Biochemist: The target is a glycosyltransferase 2-like domain-containing protein from Bacteroidota.

Target sequence: MKTGIIIIFHNREEEIDKDFFKDHISKANDVEICLVNNNSKDNTYQLLKEISEKCKNVSVVNINKFKTGNSAIRAGARYLVNQFNLREIGYIDTSLLLPNHKELNNILKVIIEEHDEILKYKKQVSQQKKIKQSMFQCVFSLQECMMVFKNEHQVVSFQE

Starting minibinder: NNYFFFFFFFFDLSDPRAVTVGLFDRESGKLTPLYFRFETAEERDEFVDAVERFSRELAELLSQ

In silico complex, binder last:
Amino acid sequence: MKTGIIIIFHNREEEIDKDFFKDHISKANDVEICLVNNNSKDNTYQLLKEISEKCKNVSVVNINKFKTGNSAIRAGARYLVNQFNLREIGYIDTSLLLPNHKELNNILKVIIEEHDEILKYKKQVSQQKKIKQSMFQCVFSLQECMMVFKNEHQVVSFQE
Amino acid sequence: NNYFFFFFFFFDLSDPRAVTVGLFDRESGKLTPLYFRFETAEERDEFVDAVERFSRELAELLSQ
Repeated sequence: MKTGIIIIFHNREEEIDKDFFKDHISKANDVEICLVNNNSKDNTYQLLKEISEKCKNVSVVNINKFKTGNSAIRAGARYLVNQFNLREIGYIDTSLLLPNHKELNNILKVIIEEHDEILKYKKQVSQQKKIKQSMFQCVFSLQECMMVFKNEHQVVSFQE
Repeated sequence: NNYFFFFFFFFDLSDPRAVTVGLFDRESGKLTPLYFRFETAEERDEFVDAVERFSRELAELLSQ
């Protein structure tokens, strides 16, 4: 079973590093990538197609009319679920990244390199029978982070 | 600690009550996975929506 990763692009031609995909992503045997072109007007779609031609574990979905929010994610998810036997699926919206391809590259590299460690963590938490966390605890931790951020860009520790 | 994280999600397709939140530290490049499992799938979805809203507010501030 594989890990699916959806990456969403809109007008991001300067954020696409073809060599990174060839060198690091194409060699990840347990990972299937779906690149979603969300109605780009620049060279984004062509660059994504070039990546998929060179990387066996990378596919492209093209959206001809701009989709907001979850619609682009659902298009990538539908493709991956129909094509592969997936254990899990995640997504990255590149509109939320800093405008340089190094950030996307770094995130993907870490995800792939720490893939097995993440699986071990999930198994440990599941086996402990104490993995039920109330939504209150999770939301409270996020609210704590937001309050500190509003107060002067201070660093916040997340609570379990 | 200077707190600048990028948040992303992985969903276990066998468990609609669970989600993994990846906290990517932009400064160190370190990823910290946090596993959450809720009483219902609806609670899981509400949590994801809250984190996504926070993540967008953070991204907007960082792009100033």

Structural biologist: All structures here are predicted, and changes in binding are computed from them rather than measured.

Biochemist: The first trial is R37K, in the binder's third strand. R37 touches the target's I131 and forms a backbone hydrogen bond with Q133. What happens?

Structural biologist: The modelled interface holds steady. Lysine only brushes Q133, so arginine's contacts seem dispensable. The starting design remains the current lead.

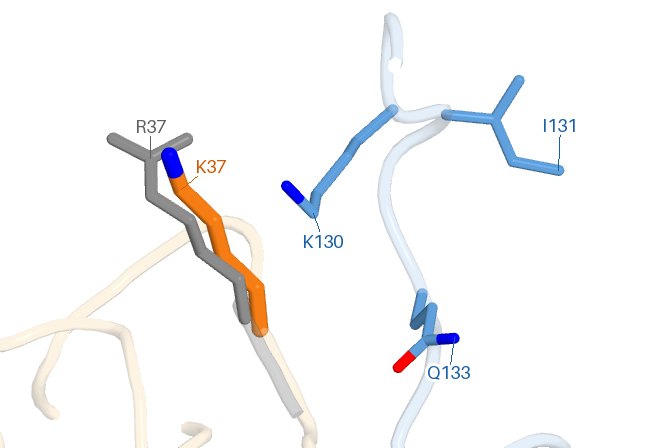
R37K near the target's I131 and Q133, with the old side chain gray, the new one orange and target residues blue. Each close-up shows one of several predicted models, with close polar atoms joined by dashes; the text counts only contacts that most of the models share.

Biochemist: What about L34F, on the same strand? Leucine only grazes the target's Y121 and E160.

Structural biologist: The modelled interface improves greatly, making this the current lead. Phenylalanine rests against the target's L142 and C145. Its larger ring probably buries a hydrophobic helix surface that leucine leaves uncovered.

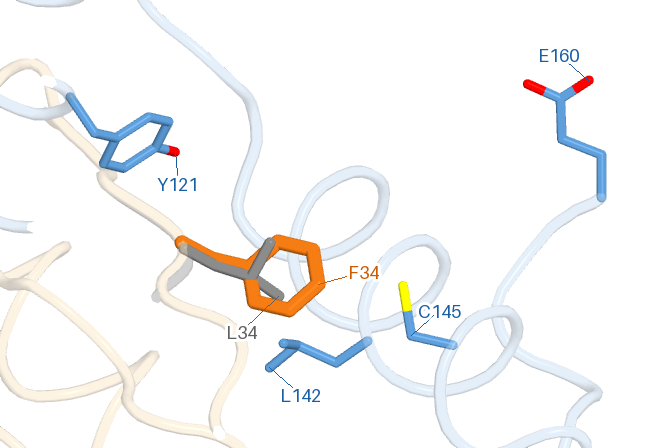
L34F with the target's Y121, L142, C145 and E160.

Biochemist: And T32K? That strand threonine has no lasting contact with the target.

Structural biologist: The modelled interface deteriorates sharply, so T32 stays. Lysine finds no partner either, and the binder's L31 loses the target's I111. The contacts explain little, though threonine's branched side chain may help maintain the strand.

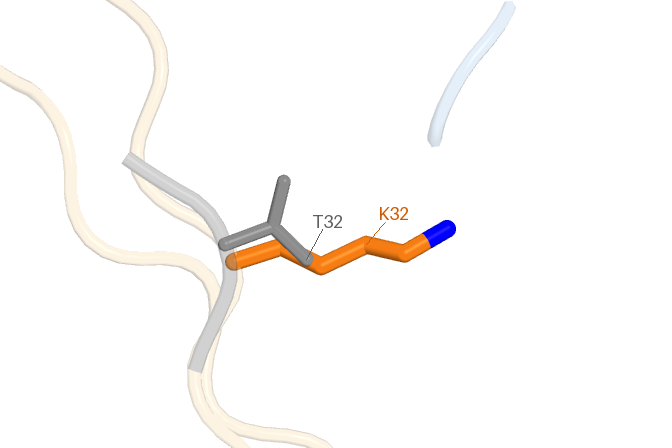
T32K, with no target residue close enough to draw.

Biochemist: In the second strand, F24 lies against the target's I107. How does F24Y fare?

Structural biologist: The modelled interface is essentially unchanged, and the swap is set aside. Tyrosine keeps that contact, apparently with room for its hydroxyl.

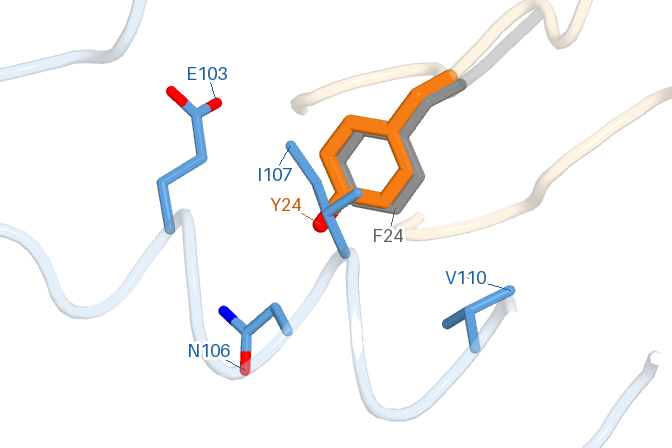
F24Y near the target's N106, I107 and V110.

Biochemist: F47S changes the binder's helix, where phenylalanine meets the target's M135, C138, V139 and L142.

Structural biologist: That brings a large deterioration in the modelled interface, so F47 stays. Serine makes no stable target contact, the binder shifts position, and its F34 loses L142. A small polar residue probably leaves this hydrophobic patch unfilled.

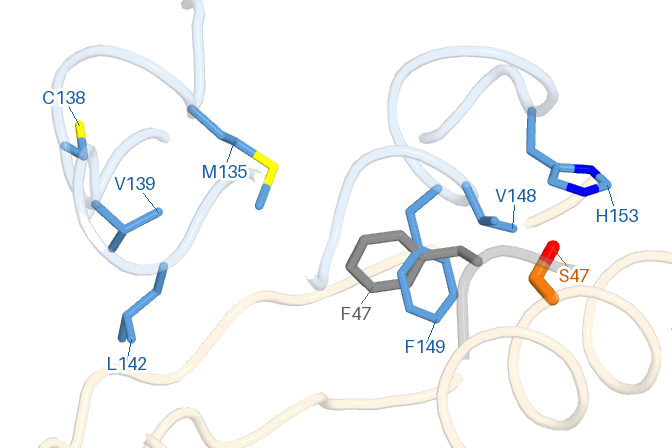
F47S with the target's M135, C138, V139 and L142.

Biochemist: What about F36W with E57R? In the third strand, F36 touches the target's C138 and L142, while E57 in the helix has no regular partner.

Structural biologist: The modelled interface improves, and both swaps join the current lead. Tryptophan keeps those contacts and adds the target's Q133 and S141, while arginine forms a salt bridge with its E160. Broader coverage and complementary charge could each help, but this trial cannot separate them.

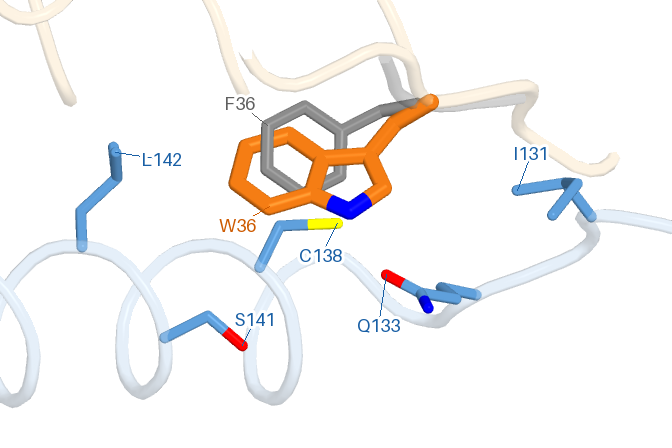
F36W with the target's Q133, C138, S141 and L142.

Biochemist: Next door is Y35M. Tyrosine sits against the target's Y121, K122 and V125, with a backbone hydrogen bond to Y121.

Structural biologist: Here the modelled interface deteriorates badly, and Y35 is retained. Methionine keeps only K122. A flexible chain seems a poor substitute for a broad ring on this target helix.

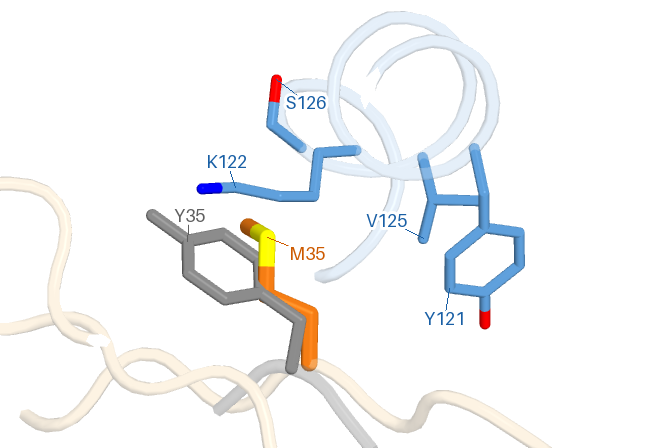
Y35M with the target's Y121, K122 and V125.

Biochemist: And E39D, in a loop that just skims the target's K132?

Structural biologist: The modelled interface stays level, so the swap is not adopted. Aspartate lightly touches the target's K132 and Q133, suggesting a peripheral position where length matters little.

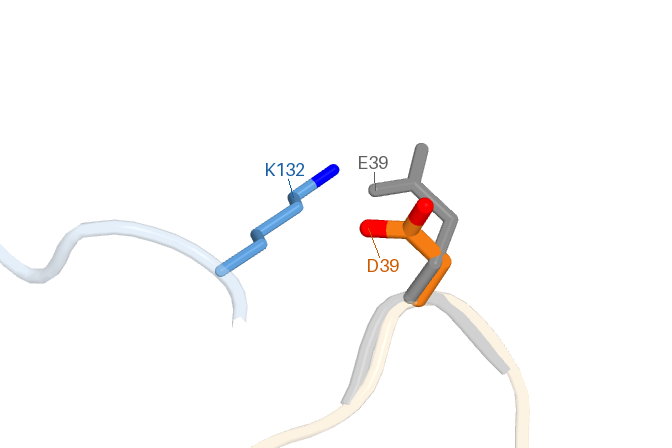
E39D beside the target's K132.

Biochemist: Now F34K with A50S. F34 covers the target's L142 and C145, and A50, in the helix, grazes its M135.

Structural biologist: The modelled interface deteriorates, and both are dropped. Lysine loses those contacts and merely brushes the target's Y121, while serine still grazes M135. Losing the ring is a plausible cause, given L34F, but serine may contribute.

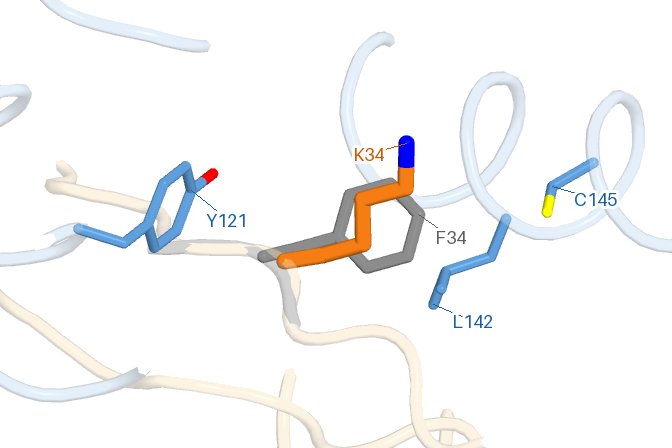
F34K with the target's Y121, L142 and C145.

Biochemist: F5L and F11Y both alter the first strand. F5 touches the target's M146, F149 and K150. F11 touches its Y91 and pairs with I89 through a backbone hydrogen bond.

Structural biologist: Together they make the modelled interface deteriorate, so neither is kept. Leucine retains only M146, whereas tyrosine preserves both interactions. Reduced coverage at position 5 may be responsible, though the swaps are not tested separately.

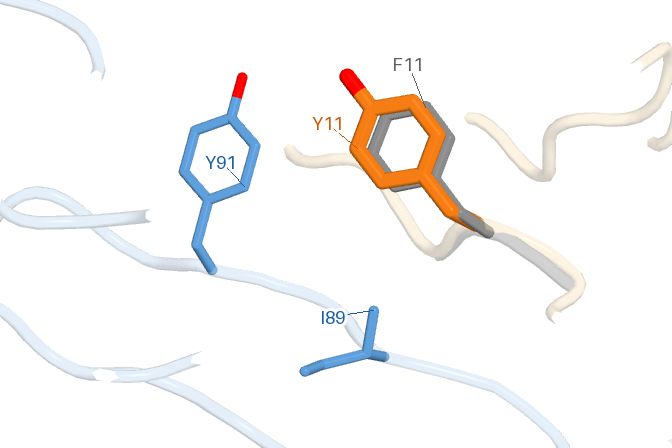
F11Y with the target's I89 and Y91.

Biochemist: How about F9V with Y35F? F9, in the first strand, skims the target's I89, G90 and Y91, and Y35 lies along its Y121, K122 and V125.

Structural biologist: The modelled interface deteriorates, and the current lead stands. Valine gains contact and a backbone hydrogen bond with Y91, but phenylalanine loses Y121, hydrogen bond included. Y35M also loses Y121, hinting that this interaction matters, although valine could share the blame.

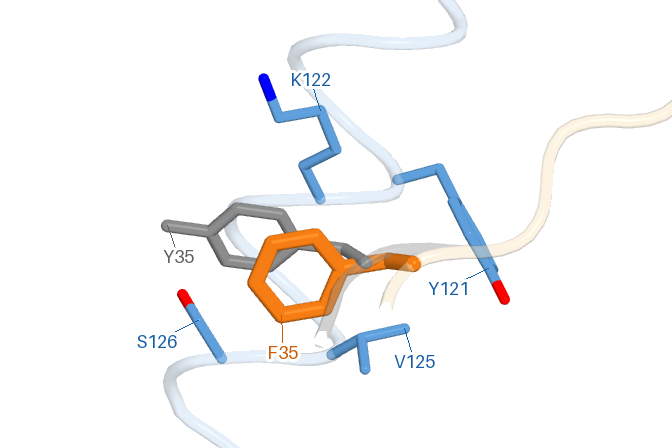
Y35F with the target's Y121, K122 and V125.

Biochemist: F10Y adds a hydroxyl to a first-strand ring surrounded by the target's T3, I5, E88, I89, G90 and I111.

Structural biologist: The deterioration in the modelled interface is large, so F10 stays. Tyrosine loses all three isoleucines. Unlike the site around the binder's F24, this hydrophobic pocket probably cannot accommodate a hydroxyl, which is costly to bury without a partner.

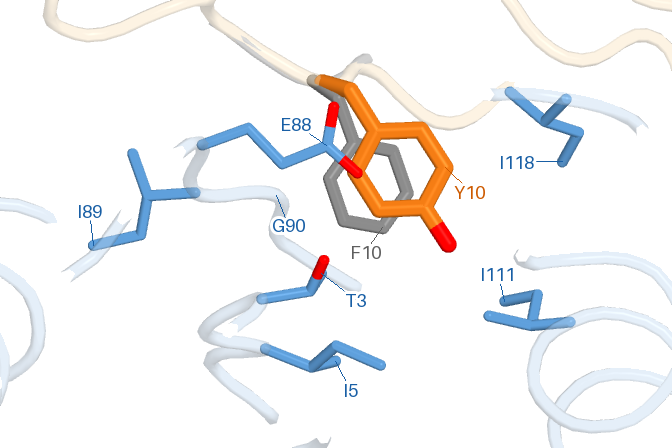
F10Y with the target's T3, I5, E88, I89, G90 and I111.

Biochemist: What if E39D comes with F47L? E39 skims the target's K132, and F47 covers its M135, C138, V139 and L142.

Structural biologist: The modelled interface is about the same, and neither is carried forward. Aspartate settles against K132, while leucine keeps only C138. Compared with serine, leucine may supply enough hydrophobic bulk to hold the arrangement together.

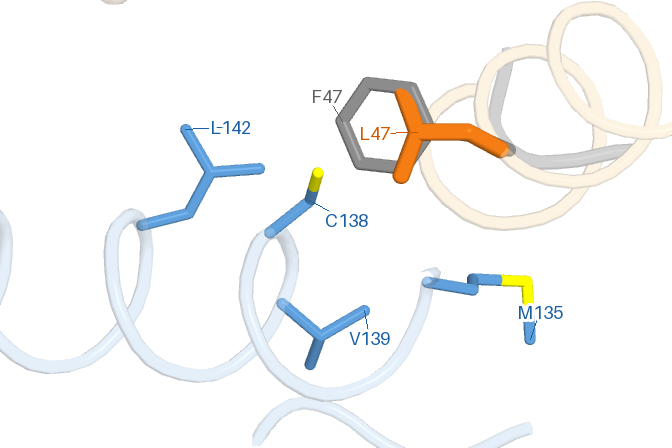
F47L with the target's M135, C138, V139 and L142.

Biochemist: And F24Y with F47L? In the current lead, F24 touches the target's N106, I107 and V110, and F47 covers the same patch as before.

Structural biologist: No real change in the modelled interface, so both are left out. Tyrosine keeps I107 and V110, and leucine again touches C138. Preserving some hydrophobic contact at each site appears sufficient.

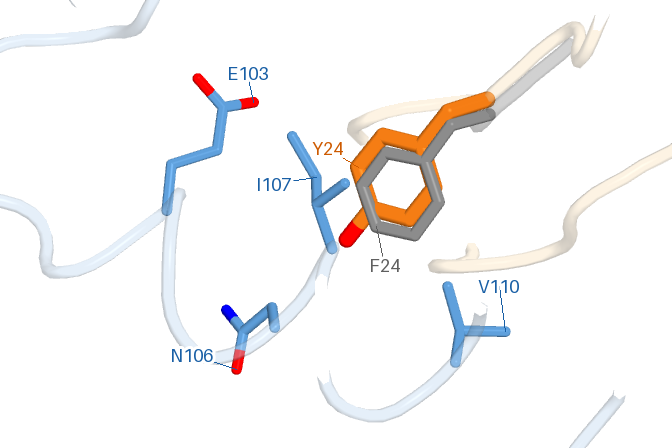
F24Y with the target's N106, I107 and V110.

Biochemist: What does F47L do alone, replacing the ring that spans the target's M135, C138, V139 and L142?

Structural biologist: The modelled interface holds its level, and F47 remains. Leucine touches just C138, yet needs no second swap to compensate. The position seems to require a sizeable hydrophobic group, though not necessarily an aromatic one.

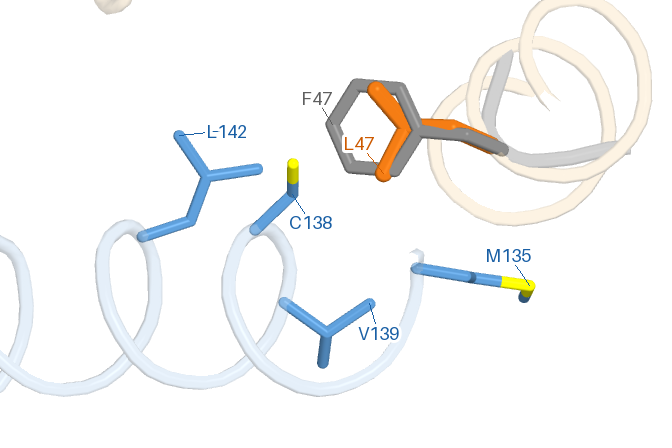
F47L against the target's M135, C138, V139 and L142.

Biochemist: Further along the helix, A59 grazes the target's L96. What about A59K?

Structural biologist: The modelled interface neither improves nor deteriorates appreciably, so alanine stays. Lysine reaches the target's L96 and L97 and hydrogen-bonds to its S95 backbone. The cost of restraining a flexible side chain may offset those gains.

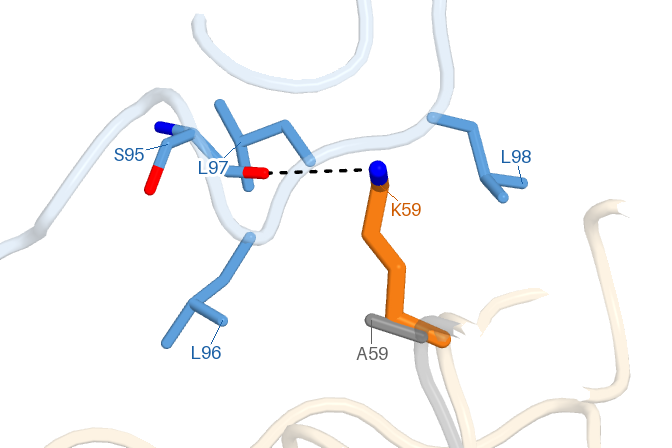
A59K with the target's S95, L96 and L97.

Biochemist: E52D shortens a helix residue that touches and hydrogen-bonds to the target's Y91.

Structural biologist: That leaves the modelled interface much as it is, and the swap is not kept. Aspartate hardly reaches Y91 and loses the hydrogen bond, which therefore seems to contribute little.

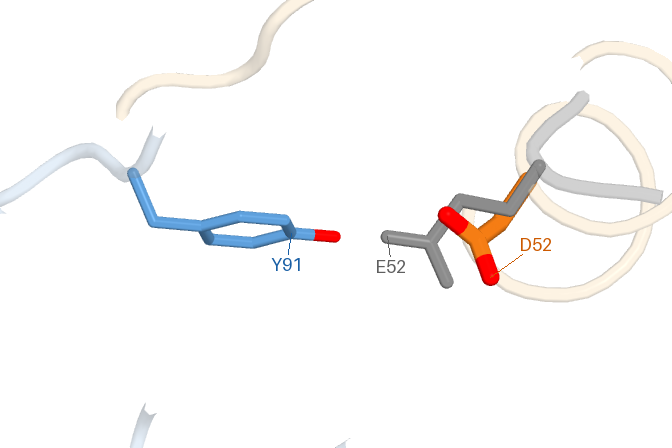
E52D beside the target's Y91.

Biochemist: And F4L, in the loop before the first strand, where the ring leans on the target's K150?

Structural biologist: The modelled interface shows no meaningful change, so F4 stays. Leucine also touches K150, and presumably either residue can rest against lysine's hydrocarbon stem.

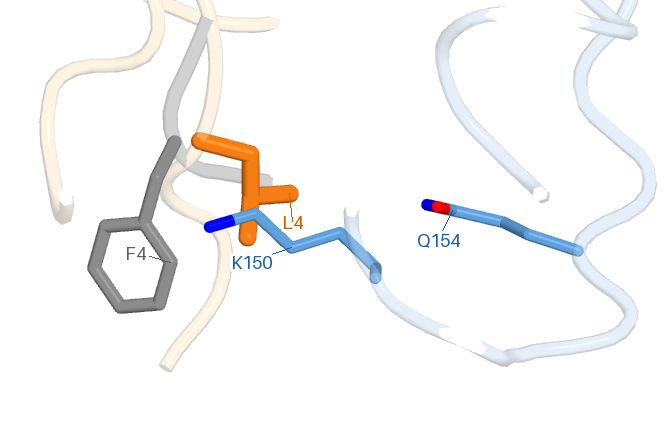
F4L with the target's K150 and Q154.

Biochemist: Which design is best overall?

Structural biologist: The one carrying L34F, F36W and E57R. Its modelled interface improves greatly on the start, and the structure is confidently predicted.

Final sequence: NNYFFFFFFFFDLSDPRAVTVGLFDRESGKLTPFYWRFETAEERDEFVDAVERFSRRLAELLSQ

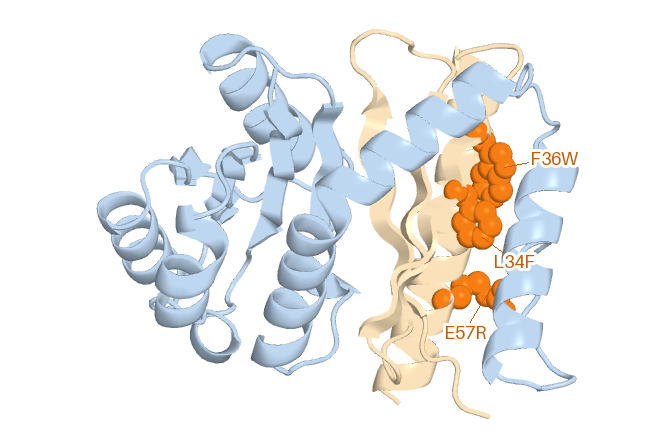
The final complex, with the target pale blue, the binder pale orange and the changed side chains as orange spheres.

Biochemist: What does this target want from a binder?

Structural biologist: The predictions favor hydrophobic coverage at several sites. The binder's F10 fits the pocket lined by the target's I5, I89 and I111. Its F34 covers the target's L142 and C145, with phenylalanine or leucine at binder position 47 on the adjoining patch. Its Y35 supplies a ring and a hydrogen bond at the target's Y121. The binder's W36 and R57 are favored as a pair, adding coverage near the target's S141 and a salt bridge to E160.

The predictions argue against tyrosine at binder position 10, serine at 47, methionine at 35 and lysine at 32, and less directly against charge at 34 or a smaller residue at 5. Conservative swaps at 4, 24, 37, 39 and 52 are tolerated, but bring no predicted gain.